User: The target is Activator of Hsp90 ATPase homologue 1/2-like C-terminal domain-containing protein.

Target sequence: MKKLSYTQEISASPERVYDLMLGLSDKRTYEQWCATFNPTSTWEGGWNTGDKILFIGISEDGSKGGMVARIAENDPGKYVSIEHCGIMENGVEITEGEKVDSWKGAHENYRFEATANGTRVTAEVDTVDEYASYFDETWPKALDELKKICE

Starting minibinder: NNYDFEGKSEERIKKFIRAYLDVIHDTLSDIVERNEDGGLLNRVSLALDVVEDAVKYIDDEELKRAVLFYRLLEYAFASEGLREIGVEIVKER

Modelled complex:
């Protein structure tokens, strides 16, 4: 497993970028920038440290699928760490076995650093080699959408 | 999205299309409610790109027409002159 990093400069306060990225005031802001990954993306659950959260979309068979996760850390406006615990298939959460072993314990981390002109947001993502090219192509586009939403 | 529809059963593909159309409709409804279309219309457009590829693998004219209908709604929402017509159509459904 390898760690990839993607950075965007956004002309908005760290608190605003944090709120809109997670969709805390309005889940639709999360859904807007994440549409780059999957146009049906959403989340269900909580964002407080220790909370369970589901990152959900429509899978190939029309059923609810996605990732089962836990919020490892949430320091509002500064840092968020998301630990991947498993997957969802047909609305069923799977946190053990071969289907989840390669991704279990991977982290997706967001850092929000104040700058003279706004915020530097950094997404750090644990991944396997198979997804590296997809992430290199997609994360910058997704962060560009977040920038548009915030500014 | 790396969906591969070739070789999948037609019934699975139809379920997929129906689920996507539900998300498309809900997103358009939110645009109407909020009177805004920034990234939300882009979400609709991207979802339509996916289902327009999916309909190539089914033989269901009613579902194909539904996909076309939502694409035309998306065009109406994107048009400065046609948005109000699109808004009214969504409100009626």
């Amino acid at each position: 497993m390898k760690k990839l990093s993607y950075t965007q400069e956004i002309s908005a306060s760290p608190e605003r970028v944090y709120d809109l990225m997670l969709g805390l005031s309005d889940k639709r802001t999360y859904e807007q920038w994440c549409a780059t990954f999957n146009p049906t993306s959403t989340w269900e659950g909580g964002w407080n440290t220790g909370d369970k959260i589901l990152f959900i979309g429509i899978s190939e068979d029309g059923s609810k699928g996605g990732m089962v996760a836990r919020i490892a850390e949430n320091d509002p406006g500064k840092y968020v760490s998301i630990e991947h615990c498993g997957i969802m298939e047909n609305g069923v959460e799977i946190t053990e076995g071969e289907k989840v072993d390669s991704w279990k314990g991977a982290h997706e981390n967001y850092r929000f650093e104040a700058t003279a002109n706004g915020t530097r947001v950094t997404a750090e993502v644990d991944t396997v080699d198979e997804y590296a090219s997809y992430f290199d192509e997609t994360w910058p586009k997704a962060l560009d959408e977040l920038k548009k939403i915030c500014e | 999205n790396n969906y591969d529809f070739e070789g999948k059963s037609e019934e699975r593909i139809k379920k997929f299309i129906r689920a996507y159309l539900d998300v498309i409709h809900d997103t358009l409804s939110d645009i109407v409610e909020r009177n805004e279309d920034g990234g939300l219309l882009n979400r609709v457009s991207l979802a339509l790109d996916v289902v327009e590829d999916a309909v190539k693998y089914i033989d269901d004219e009613e579902l194909k027409r539904a996909v076309l209908f939502y694409r035309l709604l998306e065009y109406a929402f994107a048009s400065e002159g046609l948005r109000e017509i699109g808004v009214e159509i969504v409100k009626e459904r």

All structures and effects on binding here are computed predictions, not measurements.

In the first round, what do N1→Y, F16→N and V23→K do to affinity?

Reply: They sharply reduce predicted affinity, so the starting design remains the current lead. Before the swaps, binder N1 grazes the target's F37–P39 loop, F16 rests against target I58, S59 and E60, and V23 meets target T40. The variant cannot be placed reliably. Making two hydrophobic contact residues polar is a plausible cause.

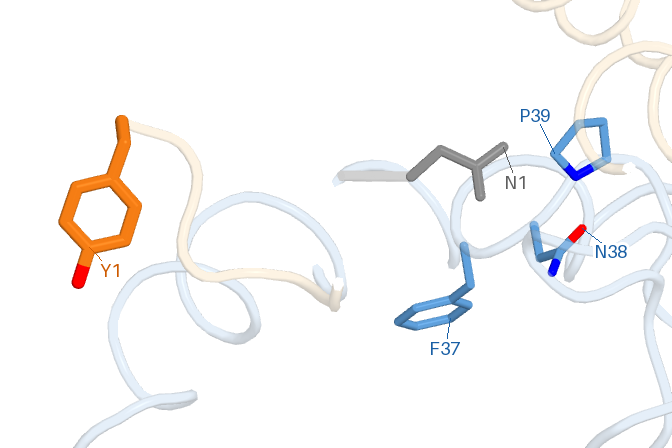
N1→Y overlaid on the earlier pose, with the old side chain gray, the new one orange, and target F37, N38 and P39 blue. Only one of the repeated predictions is pictured each time, with dashes for its possible hydrogen bonds; some don't hold up in repeat predictions, and the text doesn't count them.

User: Would N2→Y with A47→V make the binder better?

Reply: Probably not; it looks far worse. Binder N2 only brushes target Y134, while A47, in helix 2, sits against target P39. No dependable binding mode emerges afterward. Branched valine may need more room than alanine has there.

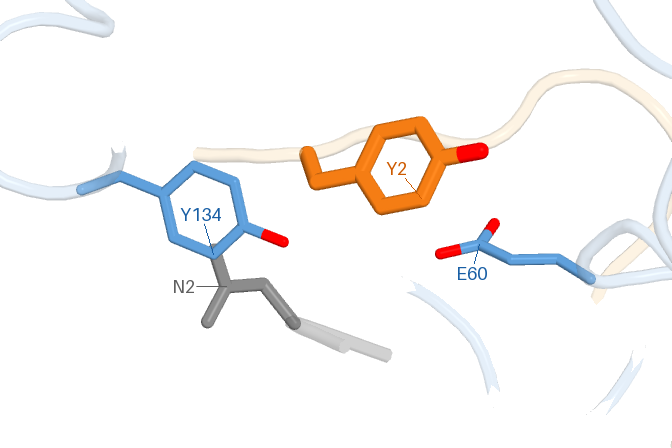
N2→Y overlaid on the earlier pose, with target E60 and Y134.

User: Which direction does affinity move with F16→L, D37→P and Y75→I?

Reply: Upward, in the prediction, and this becomes the current lead. In helix 1, the smaller L16 keeps only target E60 of phenylalanine's partners. Binder positions 37 and 75 make no lasting target contact before or after. Elsewhere, binder N1 and Y3 gain hydrogen bonds to target F37 and N38 respectively, while A19 loses target G62. The binder's N-terminal loop may settle better, but no single swap can take the credit.

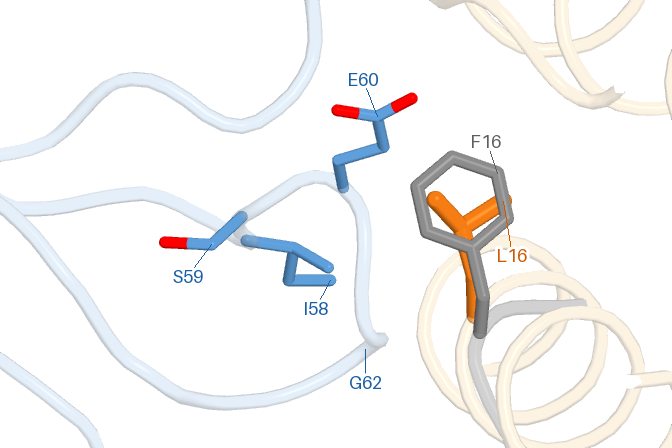
F16→L beside target I58, S59, E60 and G62.

User: Where does a variant with D30→F and A47→M stand against the current lead?

Reply: Far behind in predicted binding. Binder F30 still touches target R28 but cannot form aspartate's salt bridge. M47 reaches target T40 as well as P39, while binder Y20 loses P39 and both recently gained hydrogen bonds disappear. Lost charge pairing, crowding or both could be responsible.

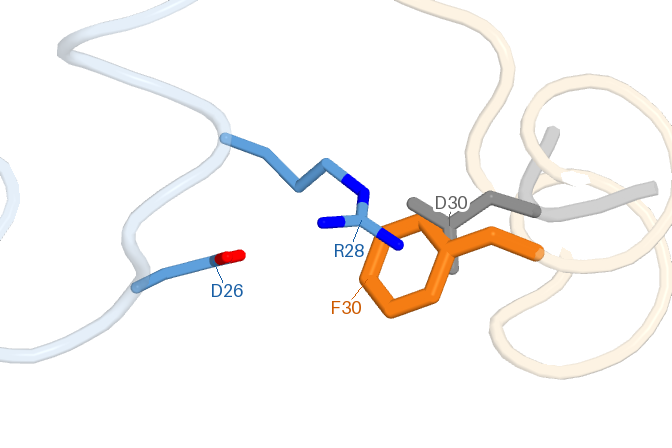
D30→F with target D26 and R28.

User: Would N1→S, R34→S and L40→Q be expected to raise or lower binding?

Reply: Neither; predicted binding is about unchanged, so the current lead stays. Binder position 1 loses its backbone hydrogen bond to target F37, and Q40 keeps target Q32 but leaves R28. S34 gives up both a salt bridge to target D26 and a like-charge encounter with R28, effects that might cancel.

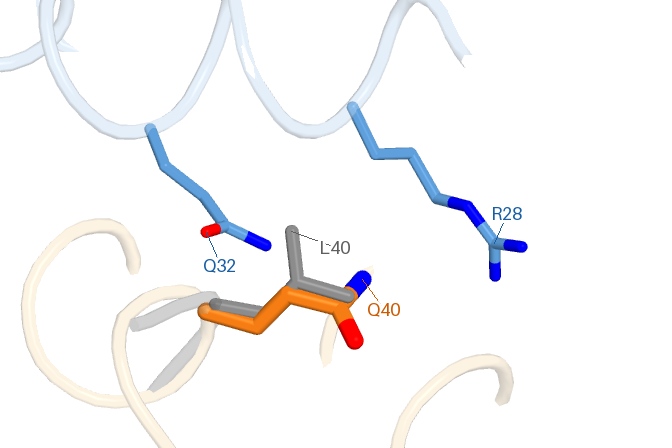
L40→Q with target R28 and Q32.

User: Does a variant with R43→K and A47→L retain less affinity than the current lead?

Reply: Yes, it is predicted to retain far less. Binder R43 lies against target E31, A35 and P39 and hydrogen-bonds to the backbone of P39 and S41, while binder A47 also meets P39. The variant finds no convincing placement. Lysine lacks arginine's broad hydrogen-bonding group, and leucine may crowd the proline.

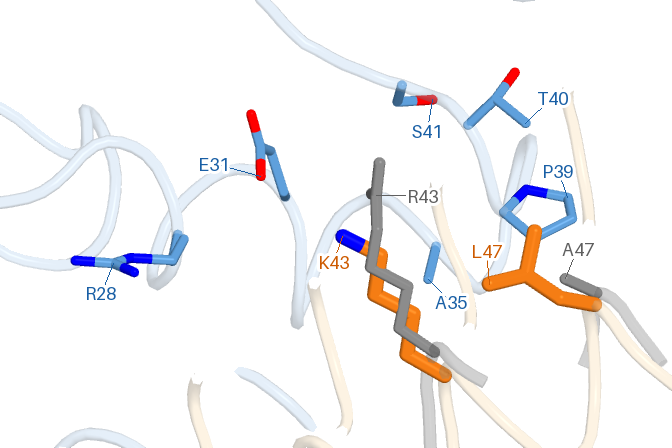
R43→K and A47→L with target E31, A35, P39 and S41.

User: What do F5→Y, R34→D and L40→Y do to affinity?

Reply: They leave predicted affinity about where it is, and are not kept. Binder D34 forms a salt bridge with target R28 but sits near the like-charged D26. Y40 adds a hydrogen bond to target D26 and contact with T29, while position 5 loses a faint touch on target E60. Binder D30 also loses its salt bridge, so gains may be offset by losses.

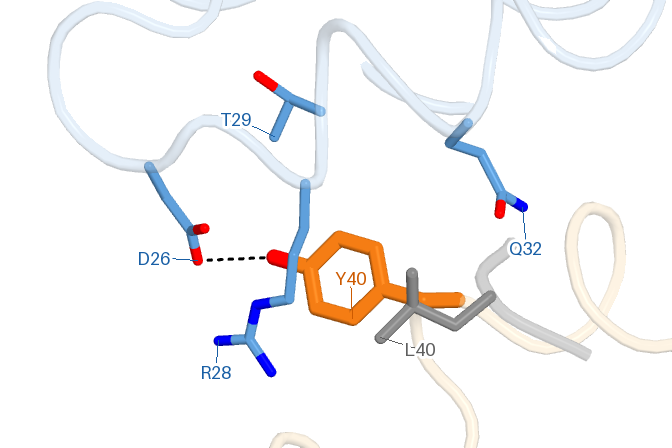
L40→Y with target D26, R28, T29 and Q32.

User: Would Y3→W with A47→F improve the binder?

Reply: Probably not; it looks much worse. Binder Y3 hydrogen-bonds to target N38 and the I58 backbone, and lies along S59 and E60. Tryptophan lacks its hydroxyl, and phenylalanine again adds bulk facing target P39. The modelled complex is too uncertain to show new contacts.

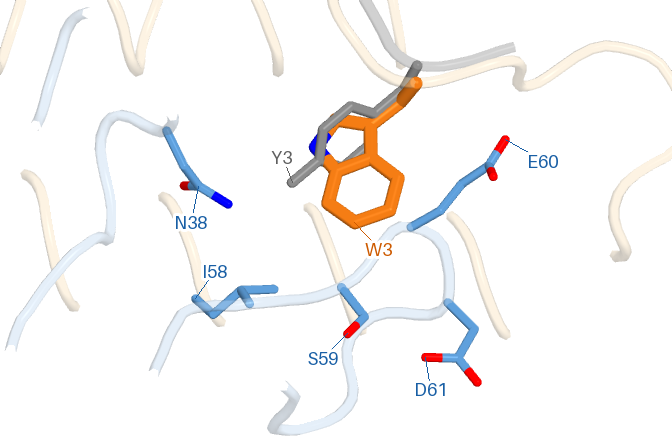
Y3→W overlaid on the earlier pose, with target N38, I58, S59 and E60.

User: Which way does affinity move with Y3→N, L16→Y and G39→Q?

Reply: Downward, as modelled. Binder N3 holds none of tyrosine's contacts, and Q39 loses glycine's light touch on target Q32. Y16 spreads over target I58, S59, E60 and G62, but that wider coverage apparently cannot make up for the losses.

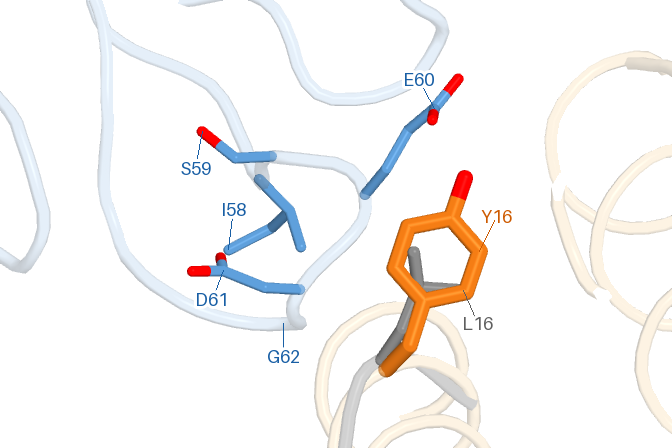
L16→Y along the target's I58–G62 stretch.

User: Where do K8→R, Y20→N and R43→K leave the design relative to the current lead?

Reply: Far behind in computed binding, with no trustworthy placement. In the current lead, binder K8 pairs with target E60, Y20 spans target P39, T40 and I58, and R43 bonds to the target backbone. The swaps preserve charge, so losing the aromatic ring or arginine's geometry at 43 may matter, though this round cannot separate them.

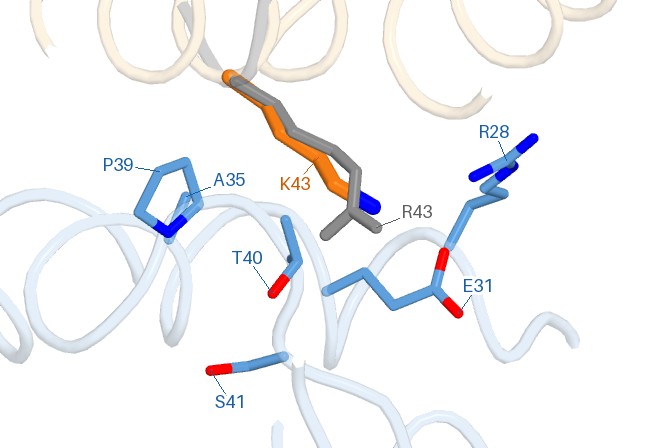
R43→K overlaid on the earlier pose, with target E31, A35, P39 and S41.

User: Would Y3→F, D4→N and A19→I raise or lower binding?

Reply: Lower it, according to the prediction. Binder F3 still lies on target S59 and E60, but without the hydroxyl it loses the hydrogen bonds to N38 and I58. N4 keeps its backbone bond to target E60, and I19 still meets target I58. Binder R43 also loses its bond to target S41. The missing hydroxyl is a reasonable suspect, though not isolated.

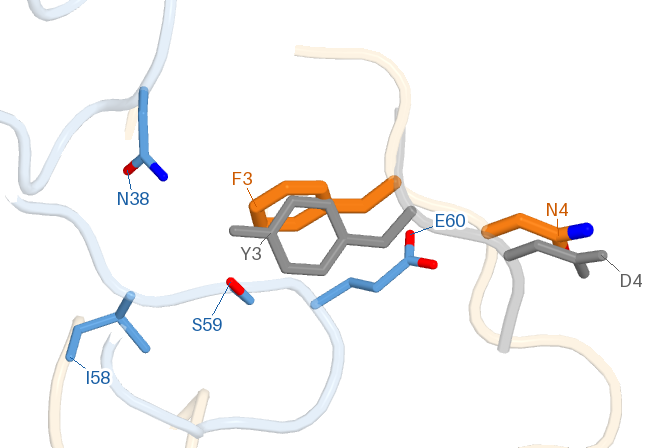
Y3→F and D4→N with target N38, I58, S59 and E60.

User: Does the N2→L variant retain less affinity than the current lead?

Reply: No, it is predicted to hold more, and becomes the current lead. Binder N2 has no stable partner, whereas leucine settles against target N38. This lone swap helps even though the hydrogen bonds from binder N1 to target F37 and from Y3 to target N38 vanish, suggesting that the new packing outweighs them.

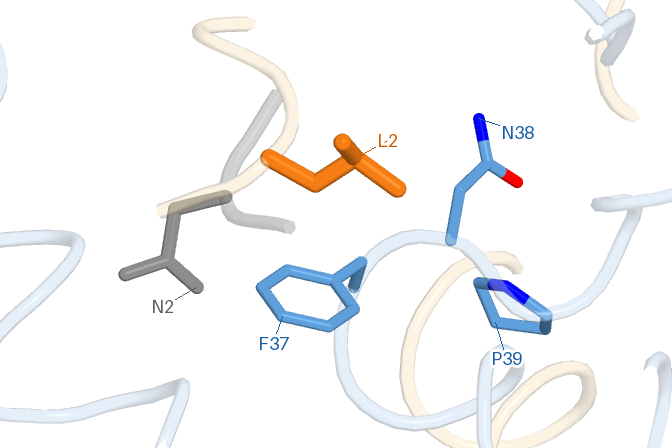
N2→L beside target F37, N38 and P39.

User: What do R34→A, L40→G and G86→A do to affinity?

Reply: They raise predicted affinity, and all carry forward. Binder A34 drops arginine's contacts with target D26 and R28, G40 leaves target R28 and just skims Q32, and position 86 stays off the interface. Less repulsion near R28 might help, but serine or aspartate at 34 brings no gain in earlier combinations. The contacts do not clearly explain this result.

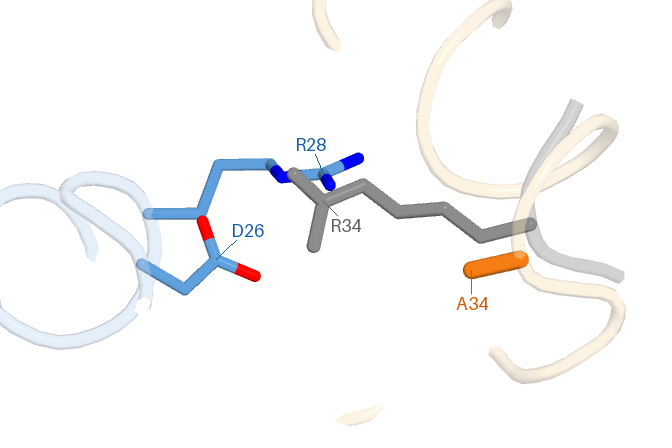
R34→A with target D26 and R28.

User: Would N35→G with S79→D make the binder better?

Reply: Probably, yes, and the variant becomes the current lead. Both positions lie in binder loops and have no persistent target contact before or after. Binder Y20 gains a hydrogen bond to target N38, so the benefit may be indirect, perhaps through how the helices sit.

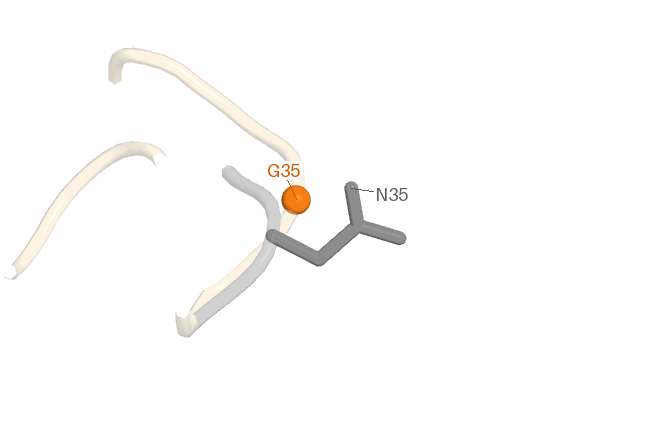
N35→G, with no target residue near enough to draw.

User: Which direction does affinity move with R12→E?

Reply: Nowhere much; predicted affinity stays put, and R12 is retained. Both side chains touch target D61 from helix 1. Glutamate brings like charges together, and binder Y20 loses its bond to target N38, while K8 adds packing on target E60. Charge at position 12 seems to matter little.

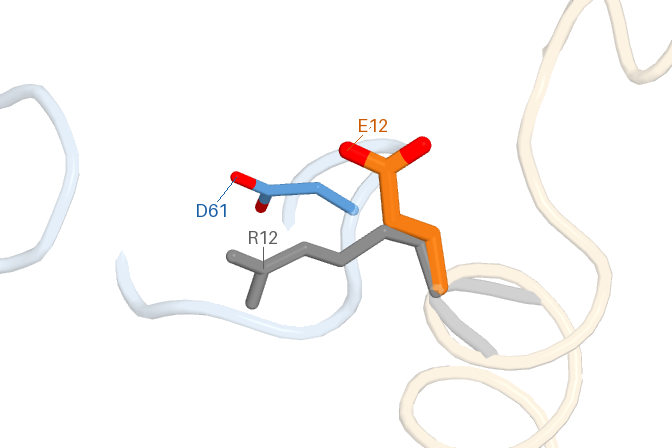
R12→E beside target D61.

User: Where does a variant with Y3→K and L16→Y stand against the current lead?

Reply: Far behind in predicted binding. Binder K3 loses tyrosine's hold on target I58, S59 and E60, and L2 comes off target N38. Y16 extends from target E60 onto I58 and S59, but again appears unable to substitute for Y3.

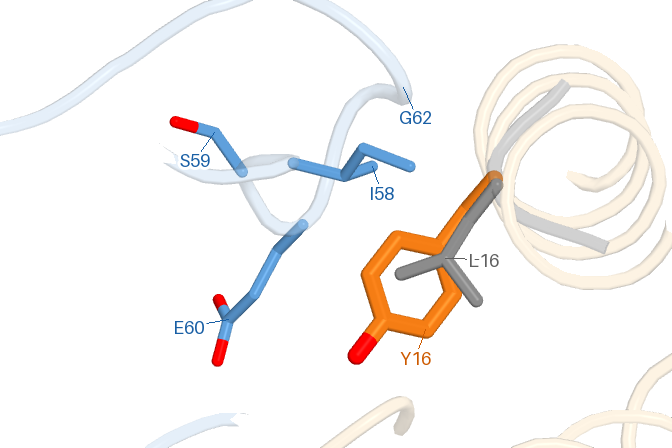
L16→Y with target I58, S59, E60 and G62.

User: Which design is best overall, and what does this target want?

Reply: The best is the round 14 design, predicted to bind far better than the start, with a confidently modelled interface. It carries N2→L, F16→L, R34→A, N35→G, D37→P, L40→G, Y75→I, S79→D and G86→A.

Its sequence: NLYDFEGKSEERIKKLIRAYLDVIHDTLSDIVEAGEPGGGLNRVSLALDVVEDAVKYIDDEELKRAVLFYRLLEIAFADEGLREIAVEIVKER

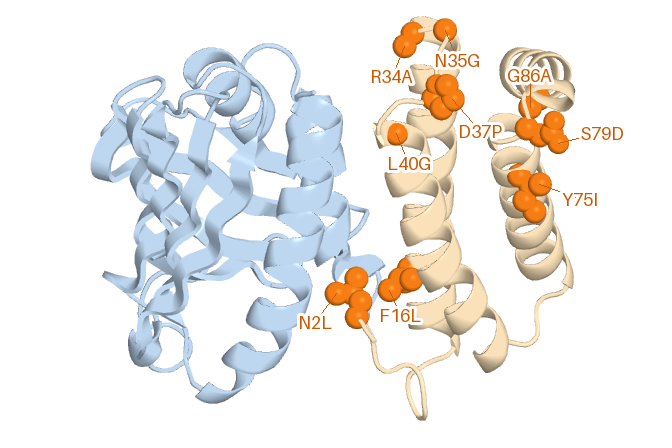
The final complex, with the target pale blue, the binder pale orange and side chains changed from the start as orange spheres.

The predictions favor a binder that grips the target's N38–T40 loop and I58–E60 stretch together. In the binder's N-terminal loop, that means leucine at 2 against target N38, the only gain traced to a single swap, and tyrosine at 3 bonding to the target's I58 backbone. In helix 1, they favor leucine at 16, aromatic Y20 and hydrophobic V23 over target T40, and acidic D30 opposite target R28. In helix 2, they favor arginine at 43 for target E31 and the P39 backbone, and a small alanine at 47 against that proline.

Binder positions 12, 34 and 40 appear tolerant, and extra contacts alone do not ensure a gain. The predictions argue against replacing Y3, exchanging R43 for lysine, enlarging A47 or putting strongly polar residues at 16, 20 and 23, although each of those warnings rests on swaps made in combination.